The target was acylphosphatase: MDRAVRIIIHGRVQGVGFRYHARLKGRELKLRGYVRNLPDGSVEVVVRGPQIRIDAFLVFCRRGSPVARVERVEVRELRPGEADGLQGFEIRH

The starting binder was a 114-residue nanobody (VHH): QVQLVETGGGLVQPGGSLRLSCTASGFTFNILAMTWYRQAPGKQRELVAVIIIEYGSTNYTDSVRGRFTISRDNTKNMVYLQMNSLKPEDTAVYYCNVDAGFSWGQGTQVTVSS

Computed backbone of the complex, before any changes:
Amino acid sequence: MDRAVRIIIHGRVQGVGFRYHARLKGRELKLRGYVRNLPDGSVEVVVRGPQIRIDAFLVFCRRGSPVARVERVEVRELRPGEADGLQGFEIRH
Amino acid sequence: QVQLVETGGGLVQPGGSLRLSCTASGFTFNILAMTWYRQAPGKQRELVAVIIIEYGSTNYTDSVRGRFTISRDNTKNMVYLQMNSLKPEDTAVYYCNVDAGFSWGQGTQVTVSS
């Protein structure tokens, strides 16, 4: 069954290609969702799909893009319906 | 530069077991999760197993659940894939990864046939 999670990535994660690589990884893993920068300097991802693919996406989140410096990753499971309507995996602004 | 070396592949009969090893080096970030992928001839590379060390969790694709076990040596940058009850469908080159697919090793061949 599909799961949905909200991920908040803290560190030096904006302006370092994080969202670009997150979109590539999410599409590679055939996950639905989005990635966006938050005003506090962190990055938010909402992602839906099979748990093992979400786990593989979390590998990316802990690594970050090549020049990123990920310090902390927070994960919260979303309730049914909180990630409805997601198609593809896109950068949101 | 990240370097990945997979070992432990070989030829086995159906029902047999193999233990794959992965050594990772040449990186400047903390490794907190590791994956195993496999690629059979003519097919795309597919996800097999994930270990997320920070959360203490493992997960597997359905076709290997209950037969394969991913684990890590906490004292070394090594990860293992114990493969039991092997089937011909498990025949593939197996790859580990620590950097979300930015770097790949040569892999190790697993062949399951009578």
């Amino acid at each position: 069954m599909d799961r949905a999670v909200r991920i908040i990535i803290h560190g030096r994660v904006q302006g370092v290609g994080f969202r670009y690589h997150a979109r590539l990884k999410g599409r590679e893993l055939k996950l639905r969702g989005y990635v966006r920068n938050l005003p506090d300097g962190s990055v938010e991802v909402v992602v839906r799909g099979p748990q093992i693919r979400i786990d593989a996406f979390l590998v990316f989140c802990r690594r970050g893009s090549p020049v990123a410096r990920v310090e902390r990753v927070e994960v919260r499971e979303l309730r049914p319906g909180e990630a409805d309507g997601l198609q593809g995996f896109e950068i949101r602004h | 530069q990240v370097q990945l070396v997979e070992t432990g592949g070989g030829l086995v009969q159906p029902g047999g077991s193999l233990r794959l090893s992965c050594t990772a080096s040449g990186f400047t970030f903390n490794i907190l999760a590791m994956t195993w992928y496999r690629q059979a001839p003519g097919k795309q590379r597919e996800l097999v197993a994930v270990i997320i060390i920070e959360y203490g969790s493992t997960n597997y694709t359905d076709s290997v659940r209950g037969r394969f076990t991913i684990s890590r040596d906490n004292t070394k940058n090594m990860v293992y894939l114990q493969m039991n009850s092997l089937k011909p469908e498990d025949t593939a080159v197996y790859y580990c990864n620590v950097d979300a697919g930015f770097s790949w090793g040569q892999g190790t061949q697993v062949t399951v046939s009578s």

The site was largely helical, with hydrophobic target residues I52, A56, V59 and F60 among the charged K25, D55, R62 and R63. All three of the binder's CDR loops reached it, as did framework residue L47. Numbering is sequential along each chain and follows no antibody scheme. Nothing was measured experimentally; all structures and binding effects were computational predictions.

## Trial 1: F29I and F102R

Our calculations indicated that F29I in CDR1 with F102R in CDR3 disfavored complex formation, so the starting design stayed. Binder F29 had rested against target R63, and F102 against target H21, F60 and P66. The variant could not be placed reliably. Lost aromatic packing was a plausible cause, but neither substitution was tested alone.

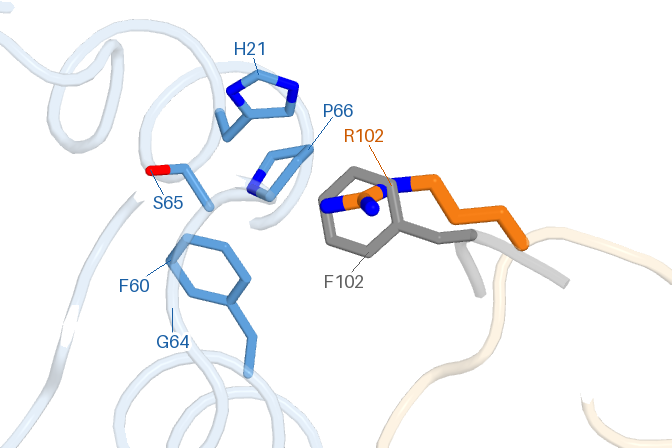
F102R near target H21, F60 and P66, with the old side chain gray, the new one orange and target residues blue. In every panel, a dashed line is a polar contact in that particular model; the text follows the consensus of the predictions, so the two can differ.

## Trial 2: I52L

I52L in the binder's CDR2 was predicted to favor binding and was carried forward. Isoleucine had only grazed target D55, whereas leucine packed against it. Binder F102 also traded target F60 for R63. Moving the side-chain branch farther from the backbone probably improved the fit.

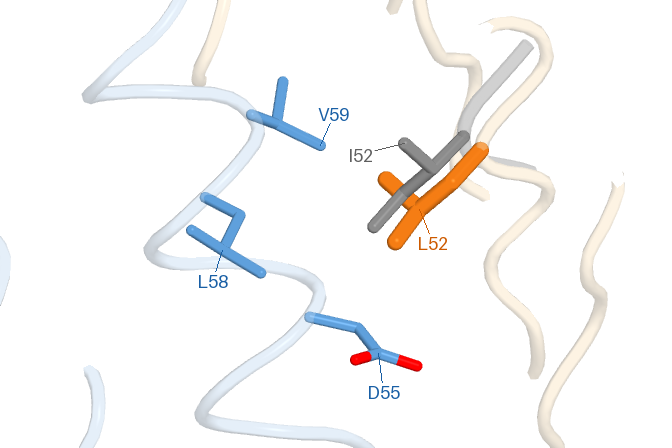
Binder I52L beside target D55, L58 and V59.

## Trial 3: V50F

In the V50F variant, the binder's predicted hold was weaker, and the substitution was dropped. This CDR2 valine had touched target D55; phenylalanine also reached I52, A56 and V59. CDR1 gained contacts too, but binder E54 lost its salt bridge to target R62, and binder L47 and L52 lost some packing. The ring may have displaced its neighbors from more useful contacts.

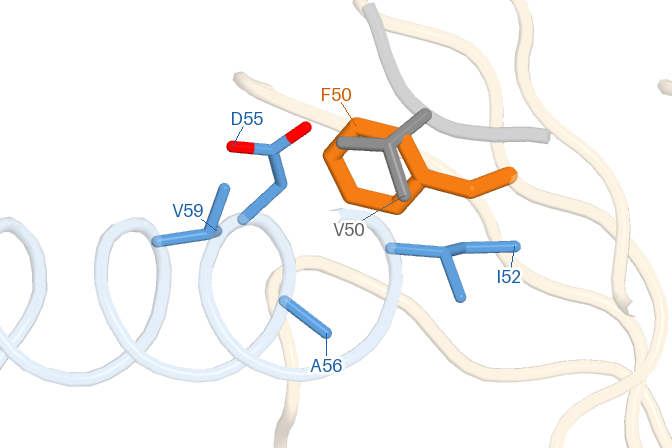
V50F with target I52, D55, A56 and V59.

## Trial 4: D99N and F102L

Calculations indicated that D99N and F102L, both in CDR3, strongly disfavored complex formation; neither was kept. Binder D99 had brushed target R63, while F102 lay against target H21, R63 and P66. No dependable pose emerged to explain the result. This had now happened with both replacements of F102, suggesting that its ring mattered, although each came with another substitution.

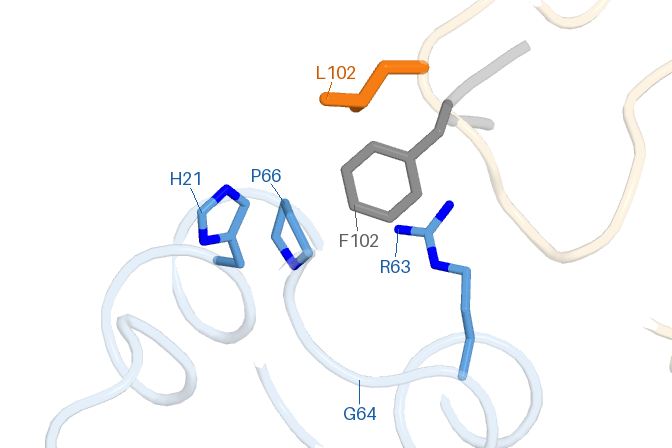
F102L near target H21, R63 and P66.

## Trial 5: A33G and S57K

A33G in CDR1 with S57K in CDR2 favored binding in the model, and both joined the best design so far. Glycine gave up most of alanine's contact with target V59. Lysine, replacing a serine with no stable partner, formed a salt bridge to target D55. That charge pair may have outweighed the packing lost at binder positions 33, 100 and 102, but its effect was not isolated.

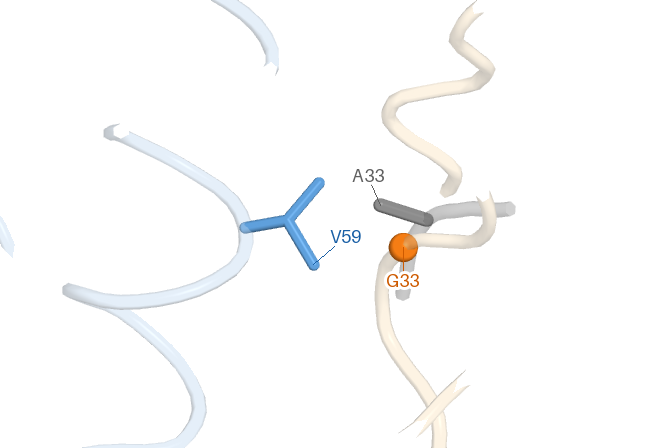
A33G beside target V59.

## Trial 6: F29G and I53V

With F29G in CDR1 and I53V in CDR2, the predicted hold was essentially unchanged, and the pair was not adopted. Glycine lost the contact with target R63, and neither residue at binder position 53 engaged the target steadily. The F29 ring appeared dispensable here, perhaps because packing shifted elsewhere, including a new contact from binder T35 to target A56.

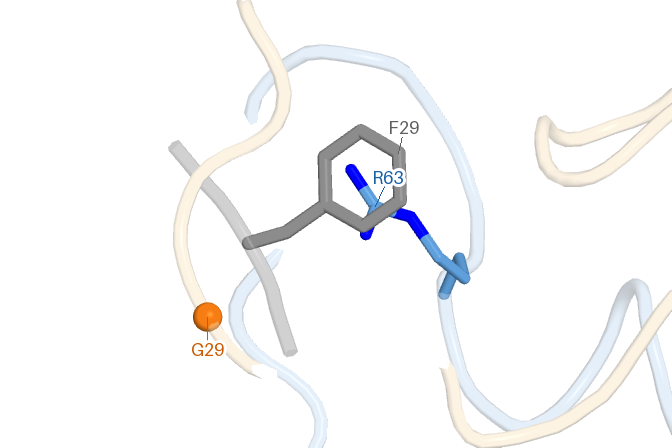
F29G beside target R63.

## Trial 7: N59I

Our calculations indicated that N59I in CDR2 strongly disfavored complex formation, so asparagine stayed. It had packed against target I52 and hydrogen-bonded to D55. Isoleucine touched target Q51, I52 and D55 but could not donate that bond. Covering a carboxylate with hydrocarbon while removing its polar partner was probably costly.

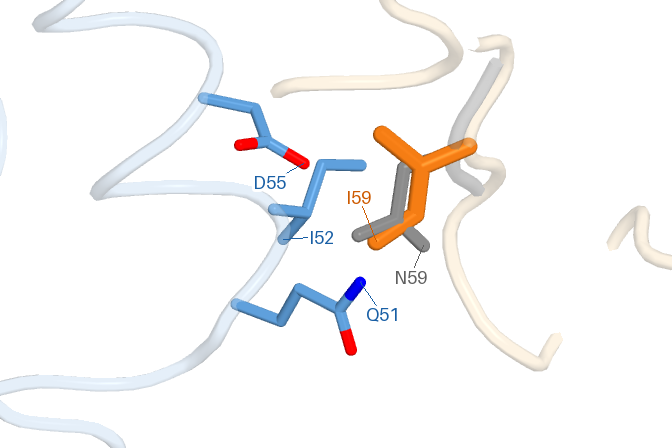
N59I with target Q51, I52 and D55.

## Trial 8: N59T

N59T had a roughly neutral influence on predicted binding and was not retained. Threonine preserved the contact with target I52, added Q51, and still hydrogen-bonded to D55. Since threonine is beta-branched like isoleucine, the comparison pointed to the hydrogen bond as the important feature.

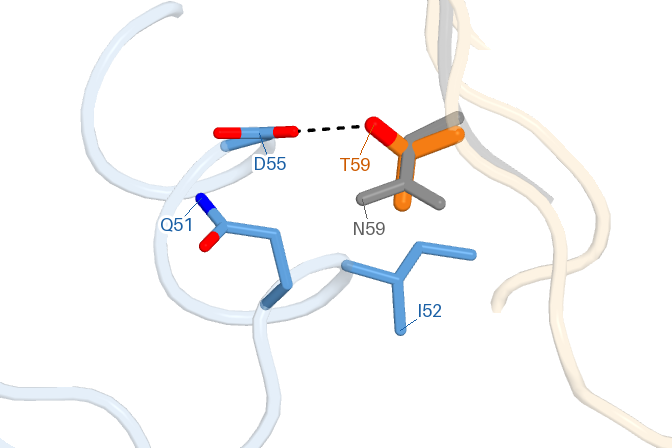
N59T with target Q51, I52 and D55.

## Trial 9: E54D

In the E54D variant, the computed hold was about the same, and glutamate remained in CDR2. Aspartate maintained the salt bridge to target R62 and also packed against it. The long, flexible arginine could apparently accommodate either acid.

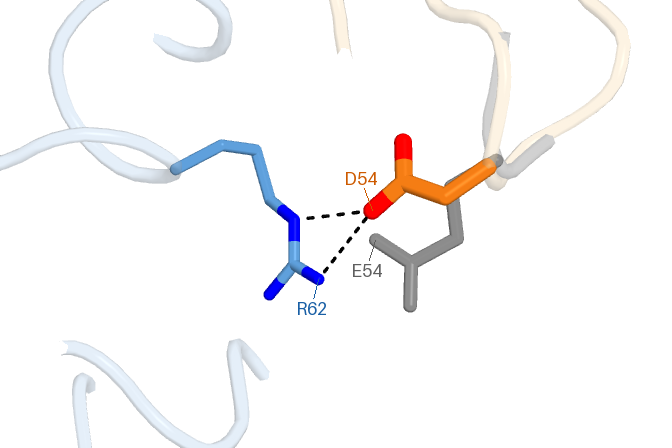
E54D beside target R62.

## Trial 10: V50W and N59W

Calculations indicated that V50W with N59W, both in CDR2, greatly disfavored complex formation, and they were discarded. Binder V50 had sat against target D55 and A56, and N59 had hydrogen-bonded to D55. The variant's placement was uncertain. Two bulky indoles may have crowded this stretch of helix.

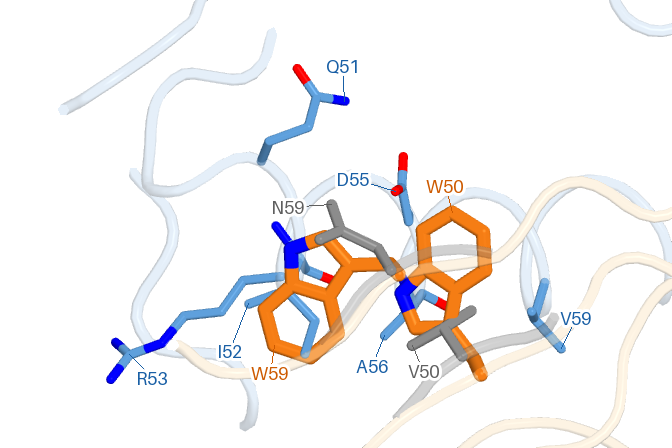
V50W and N59W laid onto the earlier design's pose, near target I52, D55, A56 and V59.

## Trial 11: E54Y and N59V

E54Y with N59V in CDR2 was predicted to disfavor binding heavily, and neither was kept. Tyrosine lay against target R62 without the salt bridge, while valine touched target Q51, I52 and D55 without the hydrogen bond. Valine resembles the tolerated threonine but lacks its hydroxyl, which fitted the need for a donor, although either loss could have contributed.

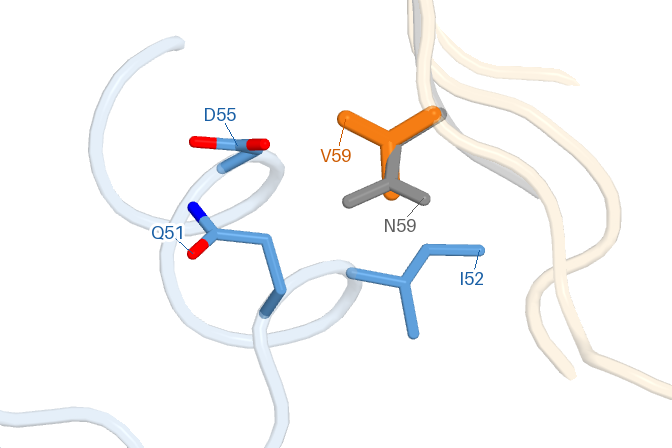
N59V with target Q51, I52 and D55.

## Trial 12: L52I and N59Y

With L52I and N59Y in CDR2, the predicted hold was much weaker, so the best design so far stood. Binder L52 had contacted target D55 and L58, and N59 target I52 and D55. No reliable pose was found for the variant. It reversed an earlier gain and replaced a compact donor with a large ring, and both changes may have hurt.

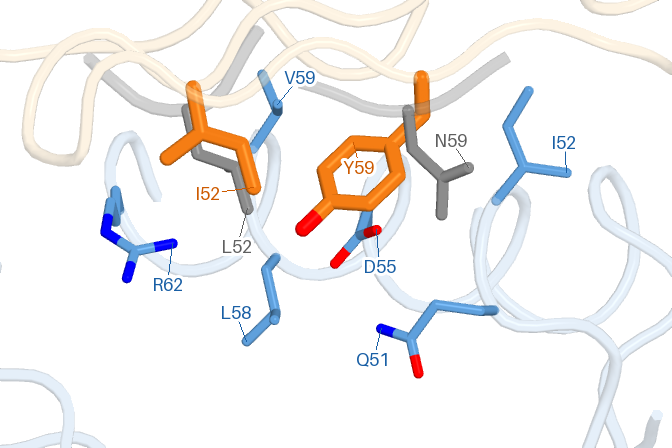
Binder N59Y and L52I near target Q51, I52, D55 and L58.

## Trial 13: Y55R

Our calculations indicated that Y55R in CDR2 favored complex formation, and it was carried forward. Tyrosine had only skimmed target strand residues V73 and V75. Arginine hydrogen-bonded to the V73 backbone and lay along V75, while binder E54 added packing against target R62. A long side chain tipped with donors seemed well suited to reaching this strand.

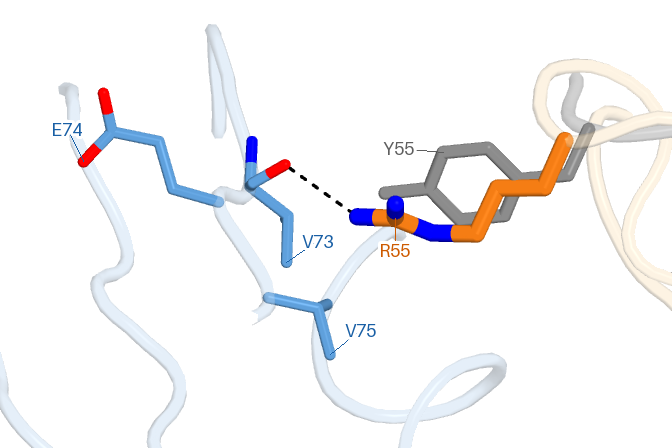
Y55R beside target V73, E74 and V75.

## Trial 14: F29R and K57S

F29R in CDR1 with K57S in CDR2 disfavored binding in the model, and both were dropped. Arginine put a positive charge near target R63, where phenylalanine had packed, and serine removed the salt bridge to target D55. Binder R55 also lost its strand contacts. Both charge changes looked unfavorable, but their shares could not be separated.

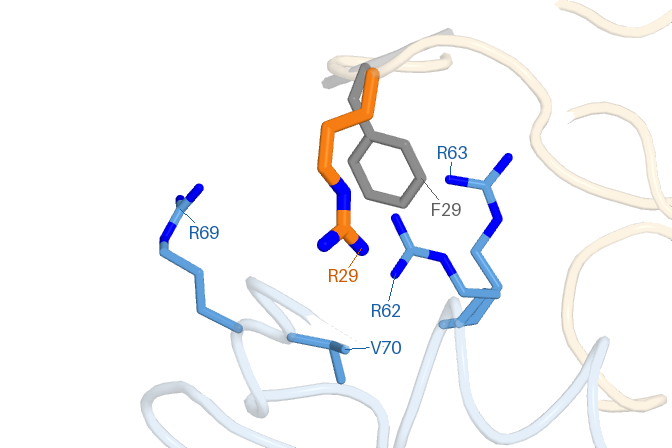
F29R near target R62, R63 and R69.

## Trial 15: N59D

In the N59D variant, the predicted hold was far weaker, and asparagine was retained. Aspartate still touched target I52, but the hydrogen bond to D55 gave way to two neighboring negative charges. Binder R55 also lost its bond to target V73. With side-chain size almost unchanged, repulsion and the missing donor were the likely causes.

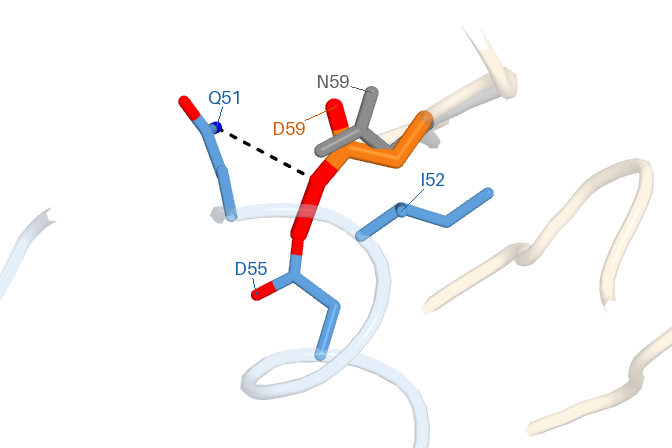
N59D with target Q51, I52 and D55.

## Trial 16: A100S

Calculations indicated that A100S in CDR3 was about neutral toward complex formation, so alanine stayed. Both residues rested against target F60, and the added hydroxyl found no evident partner.

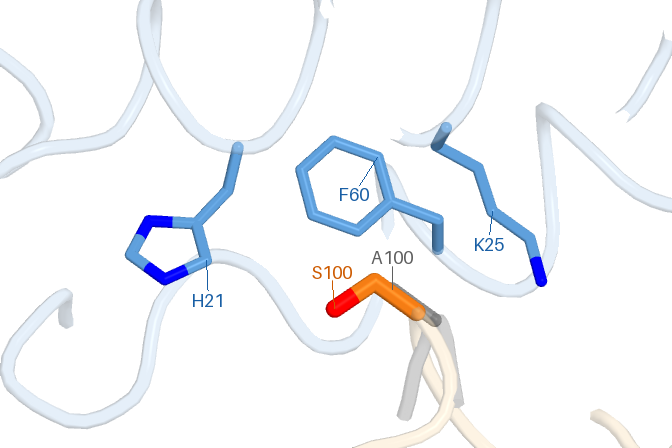
A100S near target H21, K25 and F60.

## Trial 17: G56N and D99F

G56N in CDR2 with D99F in CDR3 was predicted to favor binding, and both were kept. Binder position 56 had no stable target contact before or after. Where D99 had scarcely reached target R63, phenylalanine packed against it and made a backbone hydrogen bond to target K25. Binder V98 and A100 gained contacts with target V59 and H21, respectively. Aromatic rings pair well with arginine, so better seating of CDR3 was plausible, though G56N may also have contributed.

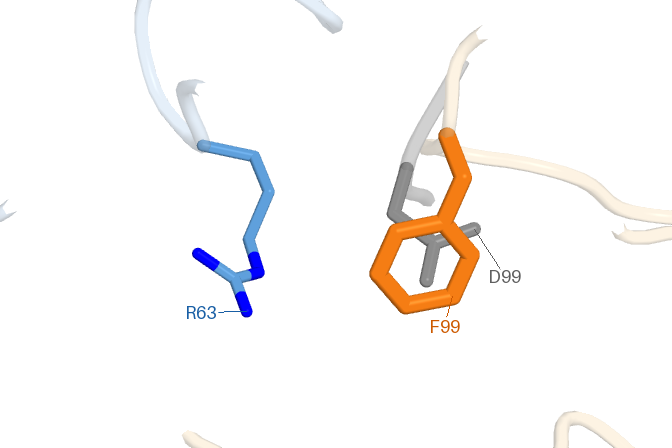
D99F beside target R63.

## The final design

The best design overall carried A33G, I52L, Y55R, G56N, S57K and D99F: QVQLVETGGGLVQPGGSLRLSCTASGFTFNILGMTWYRQAPGKQRELVAVILIERNKTNYTDSVRGRFTISRDNTKNMVYLQMNSLKPEDTAVYYCNVFAGFSWGQGTQVTVSS

It was predicted to bind far better than the starting nanobody, with a confidently modelled interface.

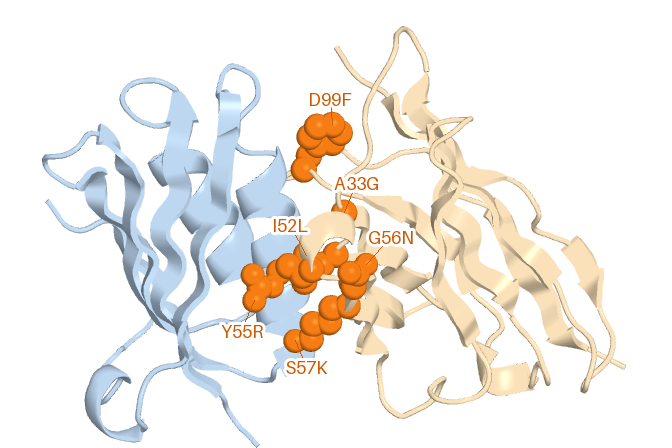
The final complex, with the target pale blue, the binder pale orange and side chains that differ from the start as orange spheres.

## What this target wants from a binder

The predictions most clearly favored a compact hydrogen-bond donor, asparagine or threonine, at binder position 59 facing target D55. Around that same aspartate, they preferred leucine to isoleucine at binder position 52 and valine to phenylalanine at 50. Farther along, they accepted either acid at binder position 54 opposite target R62, and favored arginine at 55 beside target V73 and V75.

Support for binder K57 against target D55, F99 against target R63, and keeping F102 came only from paired substitutions. Binder L47, Y37 and N97 were never varied; in the final model, the leucine lay against target L29, I52, R53 and A56, and the other two hydrogen-bonded to target K25.

The predictions argued against an acid or a purely hydrophobic residue at binder position 59, and against large rings at 50 or 59. Extra packing near target D55 did not appear to repay the loss of a hydrogen bond or salt bridge.